The binder, an antibody Fv, covered a surface of a bacterial DUF1488 family protein made of a loop near the N-terminus, the strand that follows it with its neighbours, and one face of a long helix. The heavy chain lay mostly along the helix, and the light chain over the loop and strands. All structures and binding effects described here were predicted, and none were measured.

Target sequence: MNPQPKTGPVDVIRDGALKATIWENEGENGVYFSTVLARTYEDTDGRLRDTHSFTGSDLLRVAELARRAYEHVSEYRAALNHQHKADPDESLRDEYQHAM

Starting design: VH: EVQLVQSGAEVKKPGASVKVSCKASGYNSTGISIYWVRQAPGQGLEWIGEIFMKDGYTNFNEKFKSRATLTVDTSTSTAYLELSSLRSEDTAVYYCARRFLDHYWGQGTLVTVSS VL: DIQMTQSPSSLSASVGDRVTITCKASQNVDEILAWFQQKPGKAPKGLIRSASTLASGVPSRFSGSGSGTDFTLTISSLQPEDFATYYCQQFENEVWTFGQGTKVEIK

This is the structural model for those sequences.
């Protein structure tokens, strides 16, 4: 089990009931992002739930939603690298700090 | 470091429209969503809607959907809120924001609607 | 829409006090809840994201907890600069909603 605490979702982007939840995670080698794609529905008790099951027209919309999520993650990584918060390569982070 | 800089205060008459700008600067800001919130004098925060800057996808609070338009100019990394058919109850400070990491907020734009 | 209800609507406390503000959602929002601090005449400032994660530069006396429908913001030792109005906000649903705010006044 990963010993790093989960820091929670940093973004939720939607196309109606379809959503992409972007999570910031602490790994052994620094921050990484994961994305959960889902369709939100209302169960018989009125509770909102997610499913990972998609039908025909959902697939093209899910694809576009995934593209949007990719762009968001790219921005997140760029922002973290500028702030020295993301470090998938400790050698690179050390080098950057010394250059300054 | 992302910074959101909004256009200046506006005074409008009932029935007019107002267009507030929100310029995002810093890293590549076109792959993010900008959302809009307003705050009437002495009141709480009210969400208006959001826009994905890269392709213009929008989502609205139902209350505003018939009068609010959200647009982007990707060449200038600028988002816009246009609110039409203004009424006195639209007098508020209008904020743009993004929720990435630290939830960066613009400085706010006061829109005053009076005859 | 998901309604967000804060308690209390206002409070007064002394420097050093432990302050607790609650936020209740009318439906499950998982951990997709943020807390904001707003000082008079200023834009809101992000305080807590994802229910419990402190924003950069926020003092460790602030903490958030909860999941689902019940959330808490705690200030462990109130400071004079913590005079502000605090808002919770869910962004899980298509329509994002804020709590009505909690005004914290320092005695």
């Amino acid at each position: 089990m990963n010993p790093q605490p989960k820091t929670g979702p940093v973004d939720v982007i939607r196309d109606g009931a379809l959503k992409a939840t972007i999570w910031e995670n602490e790994g052994e080698n620094g921050v990484y992002f994961s994305t959960v794609l889902a369709r939100t529905y209302e169960d018989t008790d009125g509770r909102l739930r997610d499913t990972h099951s998609f039908t025909g027209s959902d697939l093209l919309r899910v694809a576009e939603l995934a593209r949007r999520a990719y762009e968001h993650v790219s921005e997140y990584r760029a922002a973290l690298n500028h702030q020295h918060k993301a470090d998938p390569d400790e050698s690179l982070r050390d080098e950057y700090q010394h250059a300054m | 470091e992302v910074q959101l800089v909004q256009s200046g205060a506006e005074v409008k008459k009932p029935g007019a429209s107002v267009k507030v700008s929100c310029k995002a600067s810093g890293y590549n800001s076109t792959g993010i969503s900008i959302y809009w919130v307003r705050q009437a004098p002495g009141q709480g925060l009210e969400w208006i809607g959001e826009i994905f800057m890269k392709d213009g996808y929008t989502n609205f609070n139902e209350k505003f959907k018939s009068r609010a338009t959200l647009t982007v100019d990707t060449s200038t990394s600028t988002a816009y809120l246009e609110l039409s058919s203004l009424r006195s109850e639209d007098t508020a400070v209008y904020y743009c924001a993004r929720r990435f990491l630290d939830h960066y907020w613009g400085q706010g734009t006061l829109v005053t609607v009076s005859s | 829409d998901i309604q967000m209800t804060q308690s209390p609507s206002s409070l007064s406390a002394s420097v050093g006090d432990r302050v607790t503000i609650t936020c209740k959602a009318s439906q499950n929002v998982d951990e997709i809840l943020a807390w904001f601090q707003q000082k008079p005449g200023k834009a809101p400032k992000g305080l807590i994201r994802s229910a419990s994660t402190l924003a950069s530069g926020v003092p460790s006396r602030f903490s958030g907890s909860g999941s689902g429908t019940d959330f808490t913001l705690t200030i462990s030792s109130l400071q004079p600069e913590d005079f502000a109005t605090y808002y919770c906000q869910q962004f899980e649903n298509e329509v994002w909603t804020f709590g009505q705010g909690t005004k914290v006044e320092i005695k």

Residues are numbered sequentially along each chain, not by an antibody scheme. Binder residues are marked heavy-chain or light-chain, and the residues they contact belong to the target.

## Light-chain F91Y

Light-chain F91, in CDR-L3, only grazed D11 and V12 on the target's strand. With F91Y, the target was predicted to be held more tightly, and the edit was kept. The tyrosine lay against D11 and hydrogen-bonded to the V10 backbone. A hydroxyl plausibly suits exposed backbone, although heavy-chain contacts shifted too, so the gain may not have been purely local.

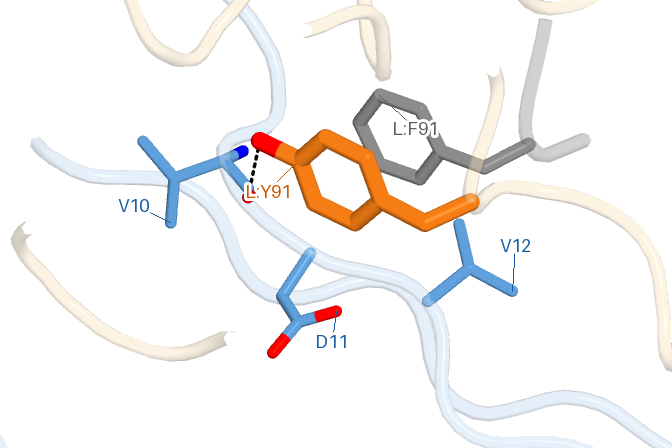
Light-chain F91Y beside V10, D11 and V12, with the old side chain gray, the new one orange and target residues blue. Dashes in these pictures mark polar contacts in a single prediction; some don't hold up in repeat predictions, and the text doesn't count them.

## Light-chain I32A and N93S

Light-chain I32, in CDR-L1, rested against P9, D11 and V12, while light-chain N93, in CDR-L3, brushed R14. Introduced into the best design so far, I32A and N93S produced a predicted gain in binding, and both were carried forward. The alanine only skimmed P9 and V12, and the serine stayed marginal. Less bulk may have let the domains settle differently, since heavy-chain L101 now reached the target's F33, but neither edit was tested alone.

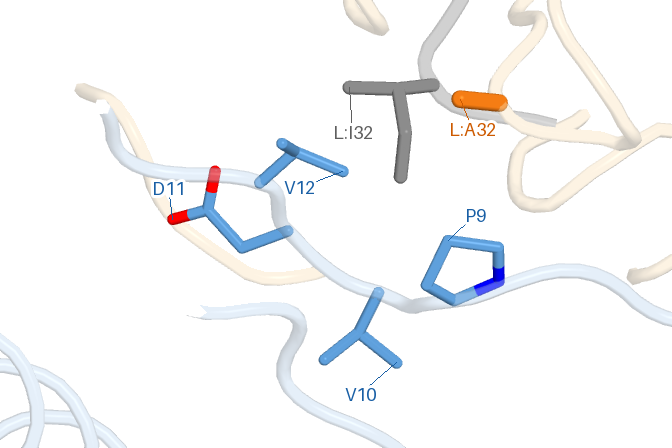
Light-chain I32A with target P9, V10, D11 and V12.

## Heavy-chain S29R

Heavy-chain S29, in CDR-H1, made glancing contact with E75 on the helix. After S29R, the binder was predicted to hold on about as tightly as the best design so far, which stayed unchanged. The arginine did form a salt bridge with E75. Such a pair, if exposed, may barely repay the cost of shedding water and ordering a long side chain.

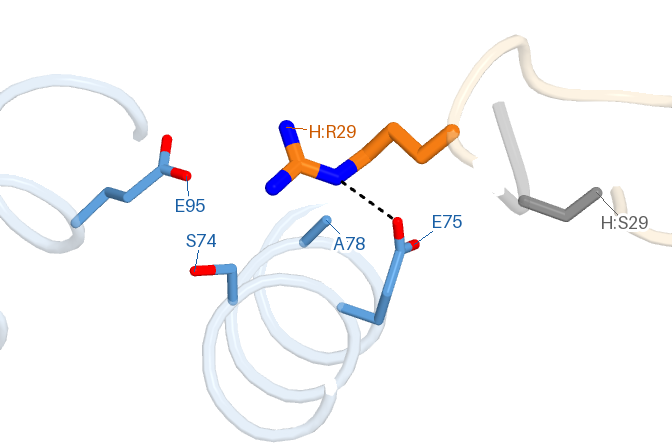
Heavy-chain S29R with target S74, E75, A78 and E95.

## Light-chain S50Y

Light-chain S50, in CDR-L2, sat against G8 and hydrogen-bonded to the backbone of G8 and P9. With S50Y, the target was expected to be held far more weakly, and the edit was dropped. The mutant could not be placed reliably on the target, so its contacts were unknown. A backbone approach this close probably leaves no room for an aromatic ring.

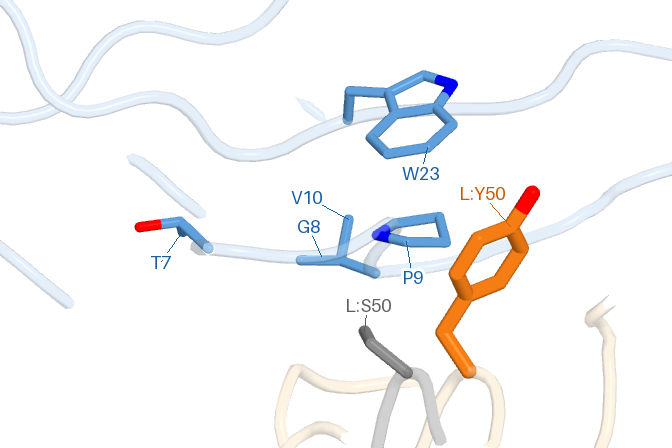
Light-chain S50Y with target T7, G8, P9, V10 and W23.

## Light-chain E31G

Light-chain E31, in CDR-L1, lay against K6 and G8 and formed a salt bridge with K6. Introducing E31G produced a gain in predicted binding, and this mutant became the best design so far. The glycine merely brushed G8 and P9, so the contacts did not explain the gain. Glycine may have let CDR-L1 fit the target's loop with less strain.

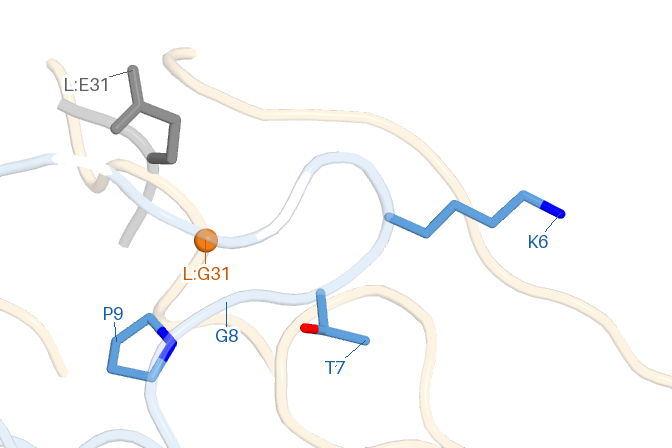
Light-chain E31G with target K6, T7, G8 and P9.

## Light-chain S56Q

Light-chain S56, in CDR-L2, just reached Q83 at the far end of the helix. After S56Q, the modelled hold on the target was about the same, and the serine stayed. The glutamine leaned against Q83 and hydrogen-bonded to it, but at the rim that bond probably just replaced one with water.

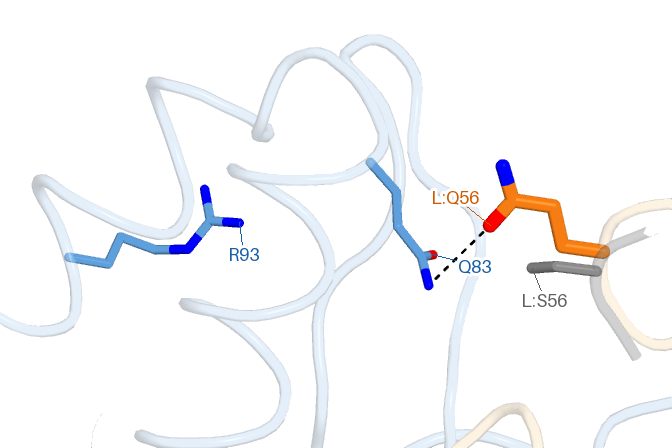
Light-chain S56Q with target Q83 and R93.

## Heavy-chain G31S

Heavy-chain G31, in CDR-H1, lightly touched E71, H72 and E75. With G31S, the target was predicted to be held about equally tightly, so the edit was not adopted. The serine hydrogen-bonded to E75, and other heavy-chain residues picked up contacts with V12, R14 and Y76. As with heavy-chain S29R, offering E75 a polar partner seemed to be worth little.

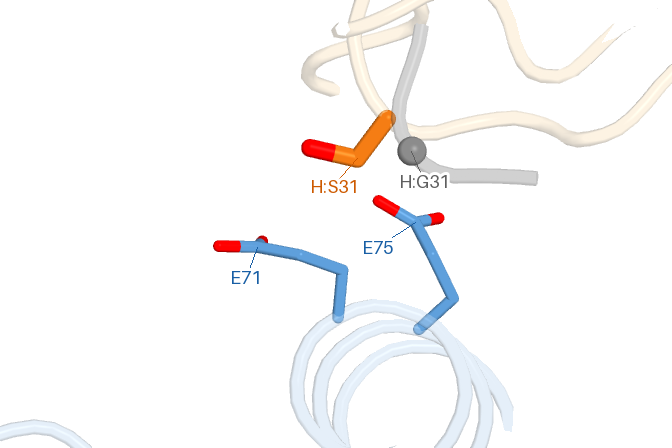
Heavy-chain G31S with target E71 and E75.

## Heavy-chain Y27S, Y57N and N59S, light-chain G31P

Heavy-chain Y27, in CDR-H1, covered A78, A79 and H82. In CDR-H2, heavy-chain Y57 lay against D15 and R68 and hydrogen-bonded to D15, while heavy-chain N59 grazed R14. Light-chain G31 skimmed G8 and P9. Together, Y27S, Y57N, N59S and G31P produced a large loss in predicted binding and were discarded. No dependable binding arrangement emerged. Removing the aromatic rings or stiffening CDR-L1 with proline could each have done harm, and the mutant could not separate these causes.

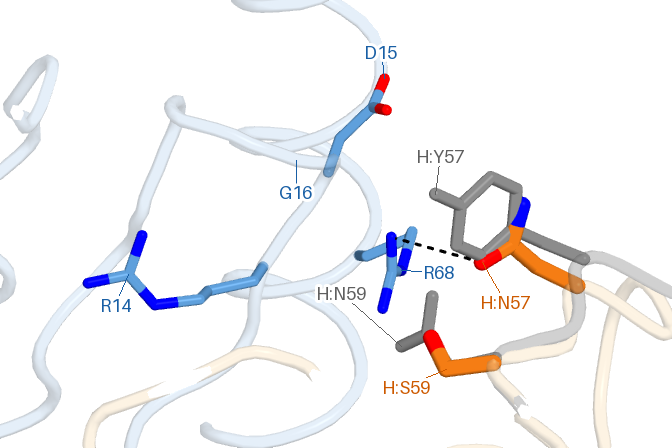
Heavy-chain Y57N and N59S with target R14, D15, G16 and R68.

## Light-chain Y91F

By now light-chain Y91 rested on V10 and D11, with its hydrogen bond going to the P9 backbone. After the reversion Y91F, the binder was predicted to hold on about as tightly, and tyrosine was retained. Phenylalanine lay against V10, D11 and V12, where originally it had only grazed the strand. With the neighbouring residues now smaller, better ring packing may have made up for the missing hydroxyl.

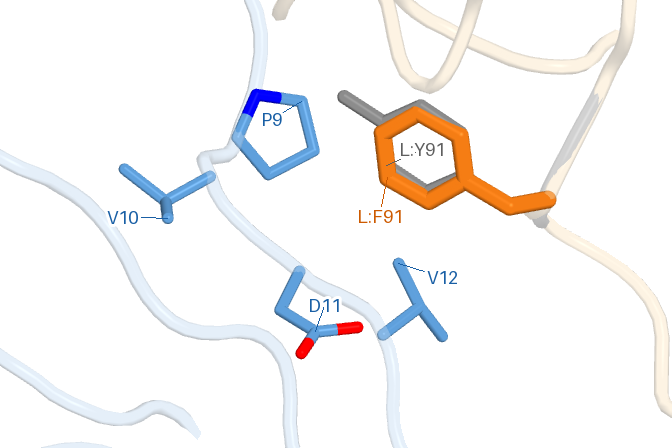
Light-chain Y91F with target P9, V10, D11 and V12.

## Heavy-chain S33R and F52Y, light-chain Q27N and D30N

Heavy-chain S33, in CDR-H1, brushed H72, and heavy-chain F52, in CDR-H2, lay across R68, E71 and H72. In CDR-L1, light-chain Q27 grazed L48 and light-chain D30 had no persistent partner. With S33R, F52Y, Q27N and D30N, the target was predicted to be held more tightly, and all four were kept.

Heavy-chain R33 formed a salt bridge with D11, and heavy-chain Y52 spanned strand and helix by touching I13, R68 and H72. Light-chain N27 hydrogen-bonded to the backbone of G46 and L48, while light-chain N30 sat loosely near several residues, including D50. Pairing with one target aspartate and removing a negative charge near another both made chemical sense, but no single edit could be credited.

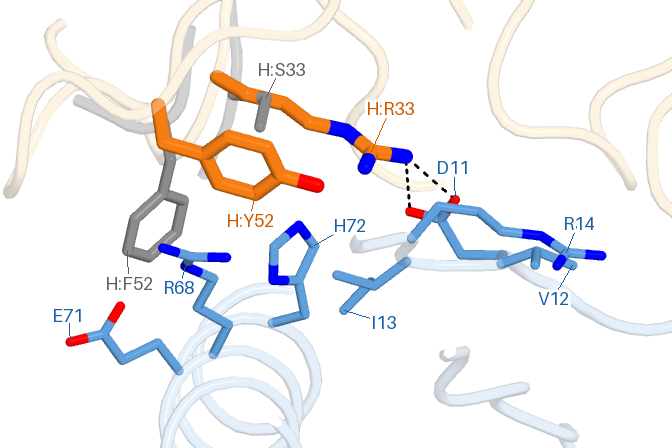
Heavy-chain F52Y and S33R with target D11, V12, I13, R14, R68, E71 and H72.

## Light-chain S93Y

Light-chain S93 had only slight contact with R14. Introduced into the best design so far, S93Y produced a loss in predicted binding and was rejected. The tyrosine did little more than brush R14 and L48, while light-chain N27 lost its contacts with G46 and L48. The ring may have crowded CDR-L1 without finding a good surface of its own.

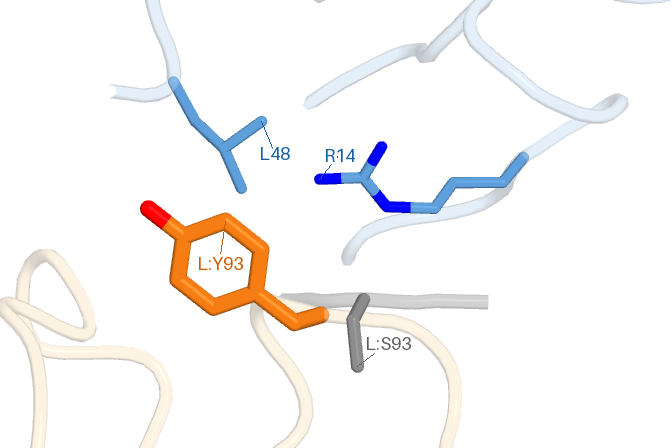
Light-chain S93Y with target R14 and L48.

## Heavy-chain Y27F, I32E and K54L, light-chain S56G

Heavy-chain Y27 touched H82, and heavy-chain I32, in CDR-H1, lay on E71, H72 and E75. Heavy-chain K54, in CDR-H2, paired with E71 but sat near the like-charged R67, and light-chain S56 grazed Q83. After Y27F, I32E, K54L and S56G, the predicted grip was about the same, and none was kept. The phenylalanine and glutamate made only faint contact and the glycine none that lasted, but the leucine settled against R67, R68 and E71. Heavy-chain D55 also lost its salt bridge with R67. Gains and losses may have cancelled.

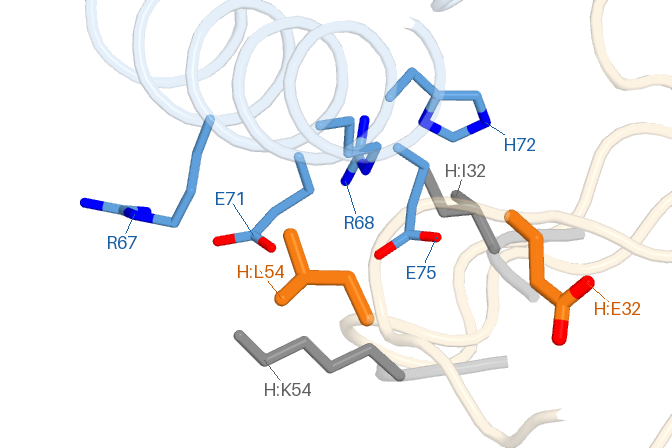
Heavy-chain K54L and I32E with target R67, R68, E71, H72 and E75.

## Heavy-chain Y52K and light-chain S50D

Heavy-chain Y52 lay against I13, R68 and H72, and light-chain S50 was hydrogen-bonded to the backbone of G8 and P9. With Y52K and S50D, the target was expected to be held far more weakly, and both were dropped. The mutant had no trustworthy placement. Lysine would bring positive charge near R68, and aspartate would press a negative charge toward backbone carbonyls, so either or both could have been responsible.

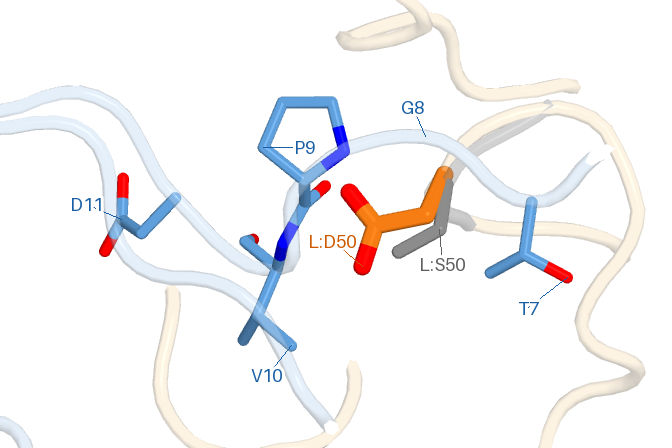
Light-chain S50D, laid onto the earlier design's pose, with target T7, G8, P9, V10 and D11.

## Heavy-chain Y52I

This mutant changed only heavy-chain Y52, the ring touching I13, R68 and H72. Y52I produced no net change in predicted binding, and tyrosine stayed. Isoleucine kept just the R68 contact, but heavy-chain R33 gained hydrogen bonds to H72 and the V12 backbone. A smaller hydrophobic residue apparently sufficed, perhaps because the arginine compensated.

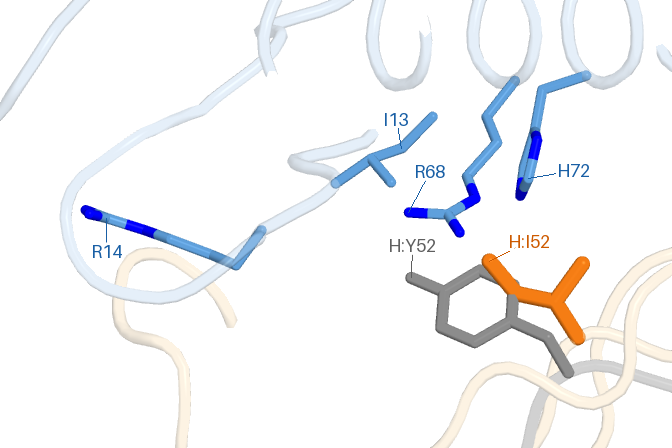
Heavy-chain Y52I with target I13, R14, R68 and H72.

## Heavy-chain I32V

Heavy-chain I32 sat on the helix against E71, H72 and E75. After I32V, the binder was predicted to hold on about as tightly as the best design so far, and the edit was set aside. Valine reached the same residues, suggesting that isoleucine's extra carbon added little.

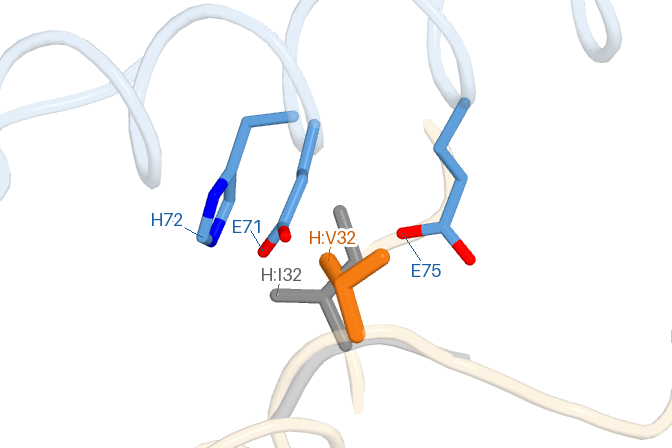
Heavy-chain I32V with target E71, H72 and E75.

## Heavy-chain Y52F and F100I, light-chain N27Q and Y91F

Heavy-chain Y52 touched I13, R68 and H72, and heavy-chain F100, in CDR-H3, lay on E75 and A79. Light-chain N27 bonded to the G46 and L48 backbone, and light-chain Y91 to that of P9. With Y52F, F100I, N27Q and Y91F, the target was predicted to be held about equally tightly, and the edits were left out. Heavy-chain F52 kept the tyrosine's partners, and heavy-chain I100 kept only E75. Light-chain Q27 still bonded to L48, while light-chain F91 traded its hydrogen bond for contact with V12. These conservative swaps probably preserved enough of the fit.

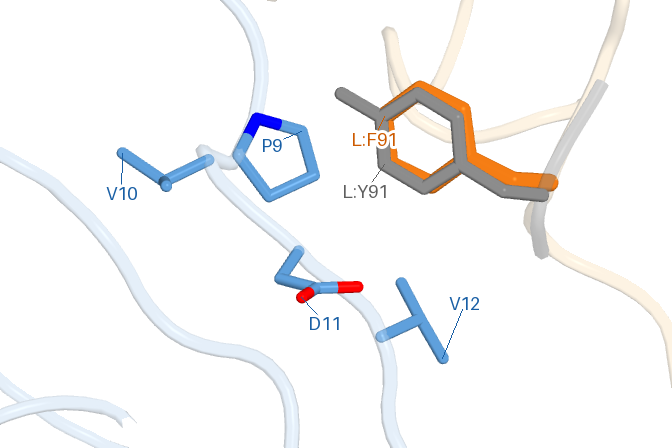
Light-chain Y91F with target P9, V10, D11 and V12.

## Heavy-chain F100D and light-chain N27S

Heavy-chain F100 rested on E75 and A79, and light-chain N27 engaged G46 and L48. Introducing F100D and N27S produced no net change in computed binding, and neither was adopted. The aspartate still touched E75 and A79, the serine had no stable contact, and heavy-chain R99 lost its salt bridge with D11. The contacts did not explain this tolerance. It also suggested that the lost light-chain N27 bonds were not the whole reason for the predicted cost of light-chain S93Y.

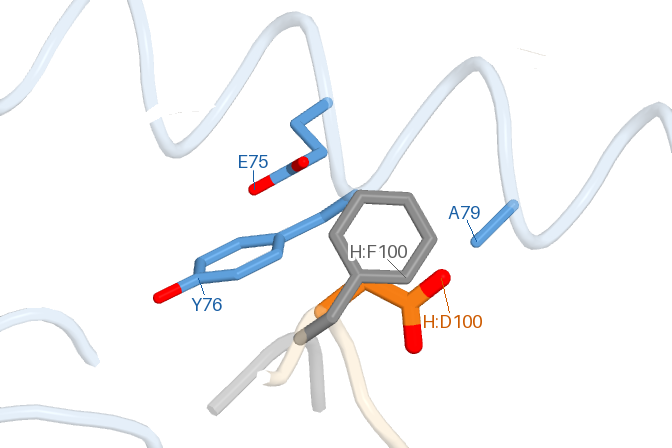
Heavy-chain F100D with target E75, Y76 and A79.

## What the target wants from a binder

The best design overall carried heavy-chain S33R and F52Y with light-chain Q27N, D30N, E31G, I32A, F91Y and N93S. It was predicted to bind far better than the starting design, with a confidently modelled interface.

Final design: VH: EVQLVQSGAEVKKPGASVKVSCKASGYNSTGIRIYWVRQAPGQGLEWIGEIYMKDGYTNFNEKFKSRATLTVDTSTSTAYLELSSLRSEDTAVYYCARRFLDHYWGQGTLVTVSS VL: DIQMTQSPSSLSASVGDRVTITCKASNNVNGALAWFQQKPGKAPKGLIRSASTLASGVPSRFSGSGSGTDFTLTISSLQPEDFATYYCQQYESEVWTFGQGTKVEIK

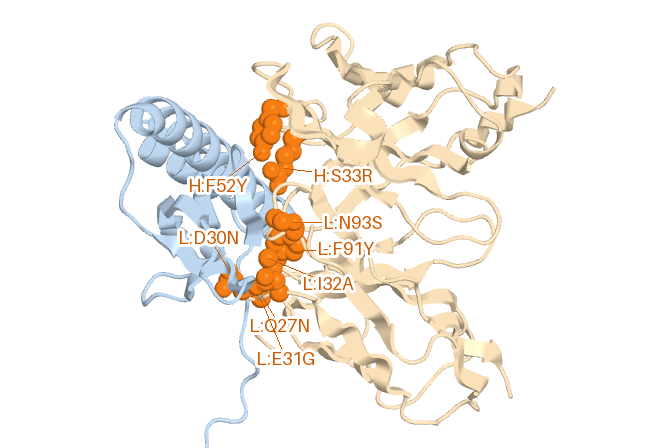
The final complex, with the target pale blue, the binder pale orange and side chains that differ from the start as orange spheres.

At the target's loop and strand, from K6 to V12, the predictions favor a close approach to the backbone: serine at light-chain 50, small residues at light-chain 31 and 32, and an aromatic ring at light-chain 91. They also favor a design with complementary charges along the strands, where heavy-chain R33 and R99 met D11 and light-chain E92 met R14 and K19, though these pairs were not tested individually.

On the helix, the favored design placed an uncharged aromatic or aliphatic residue at heavy-chain 52 against R68, with heavy-chain D55 pairing with R67 and R68 and heavy-chain Y57 linking R68 to D15. Isoleucine or valine served at heavy-chain 32, and heavy-chain L101 covered Y76, A79 and L80. Heavy-chain 100 and light-chain 27 appeared permissive.

The predictions argue against bulk at light-chain 50 or 93. Less certainly, since the edits came in groups, they argue against charge at light-chain 50 or heavy-chain 52, proline at light-chain 31, and removing the rings at heavy-chain 27 and 57. Extra polar contacts with E75 or Q83 brought no predicted benefit.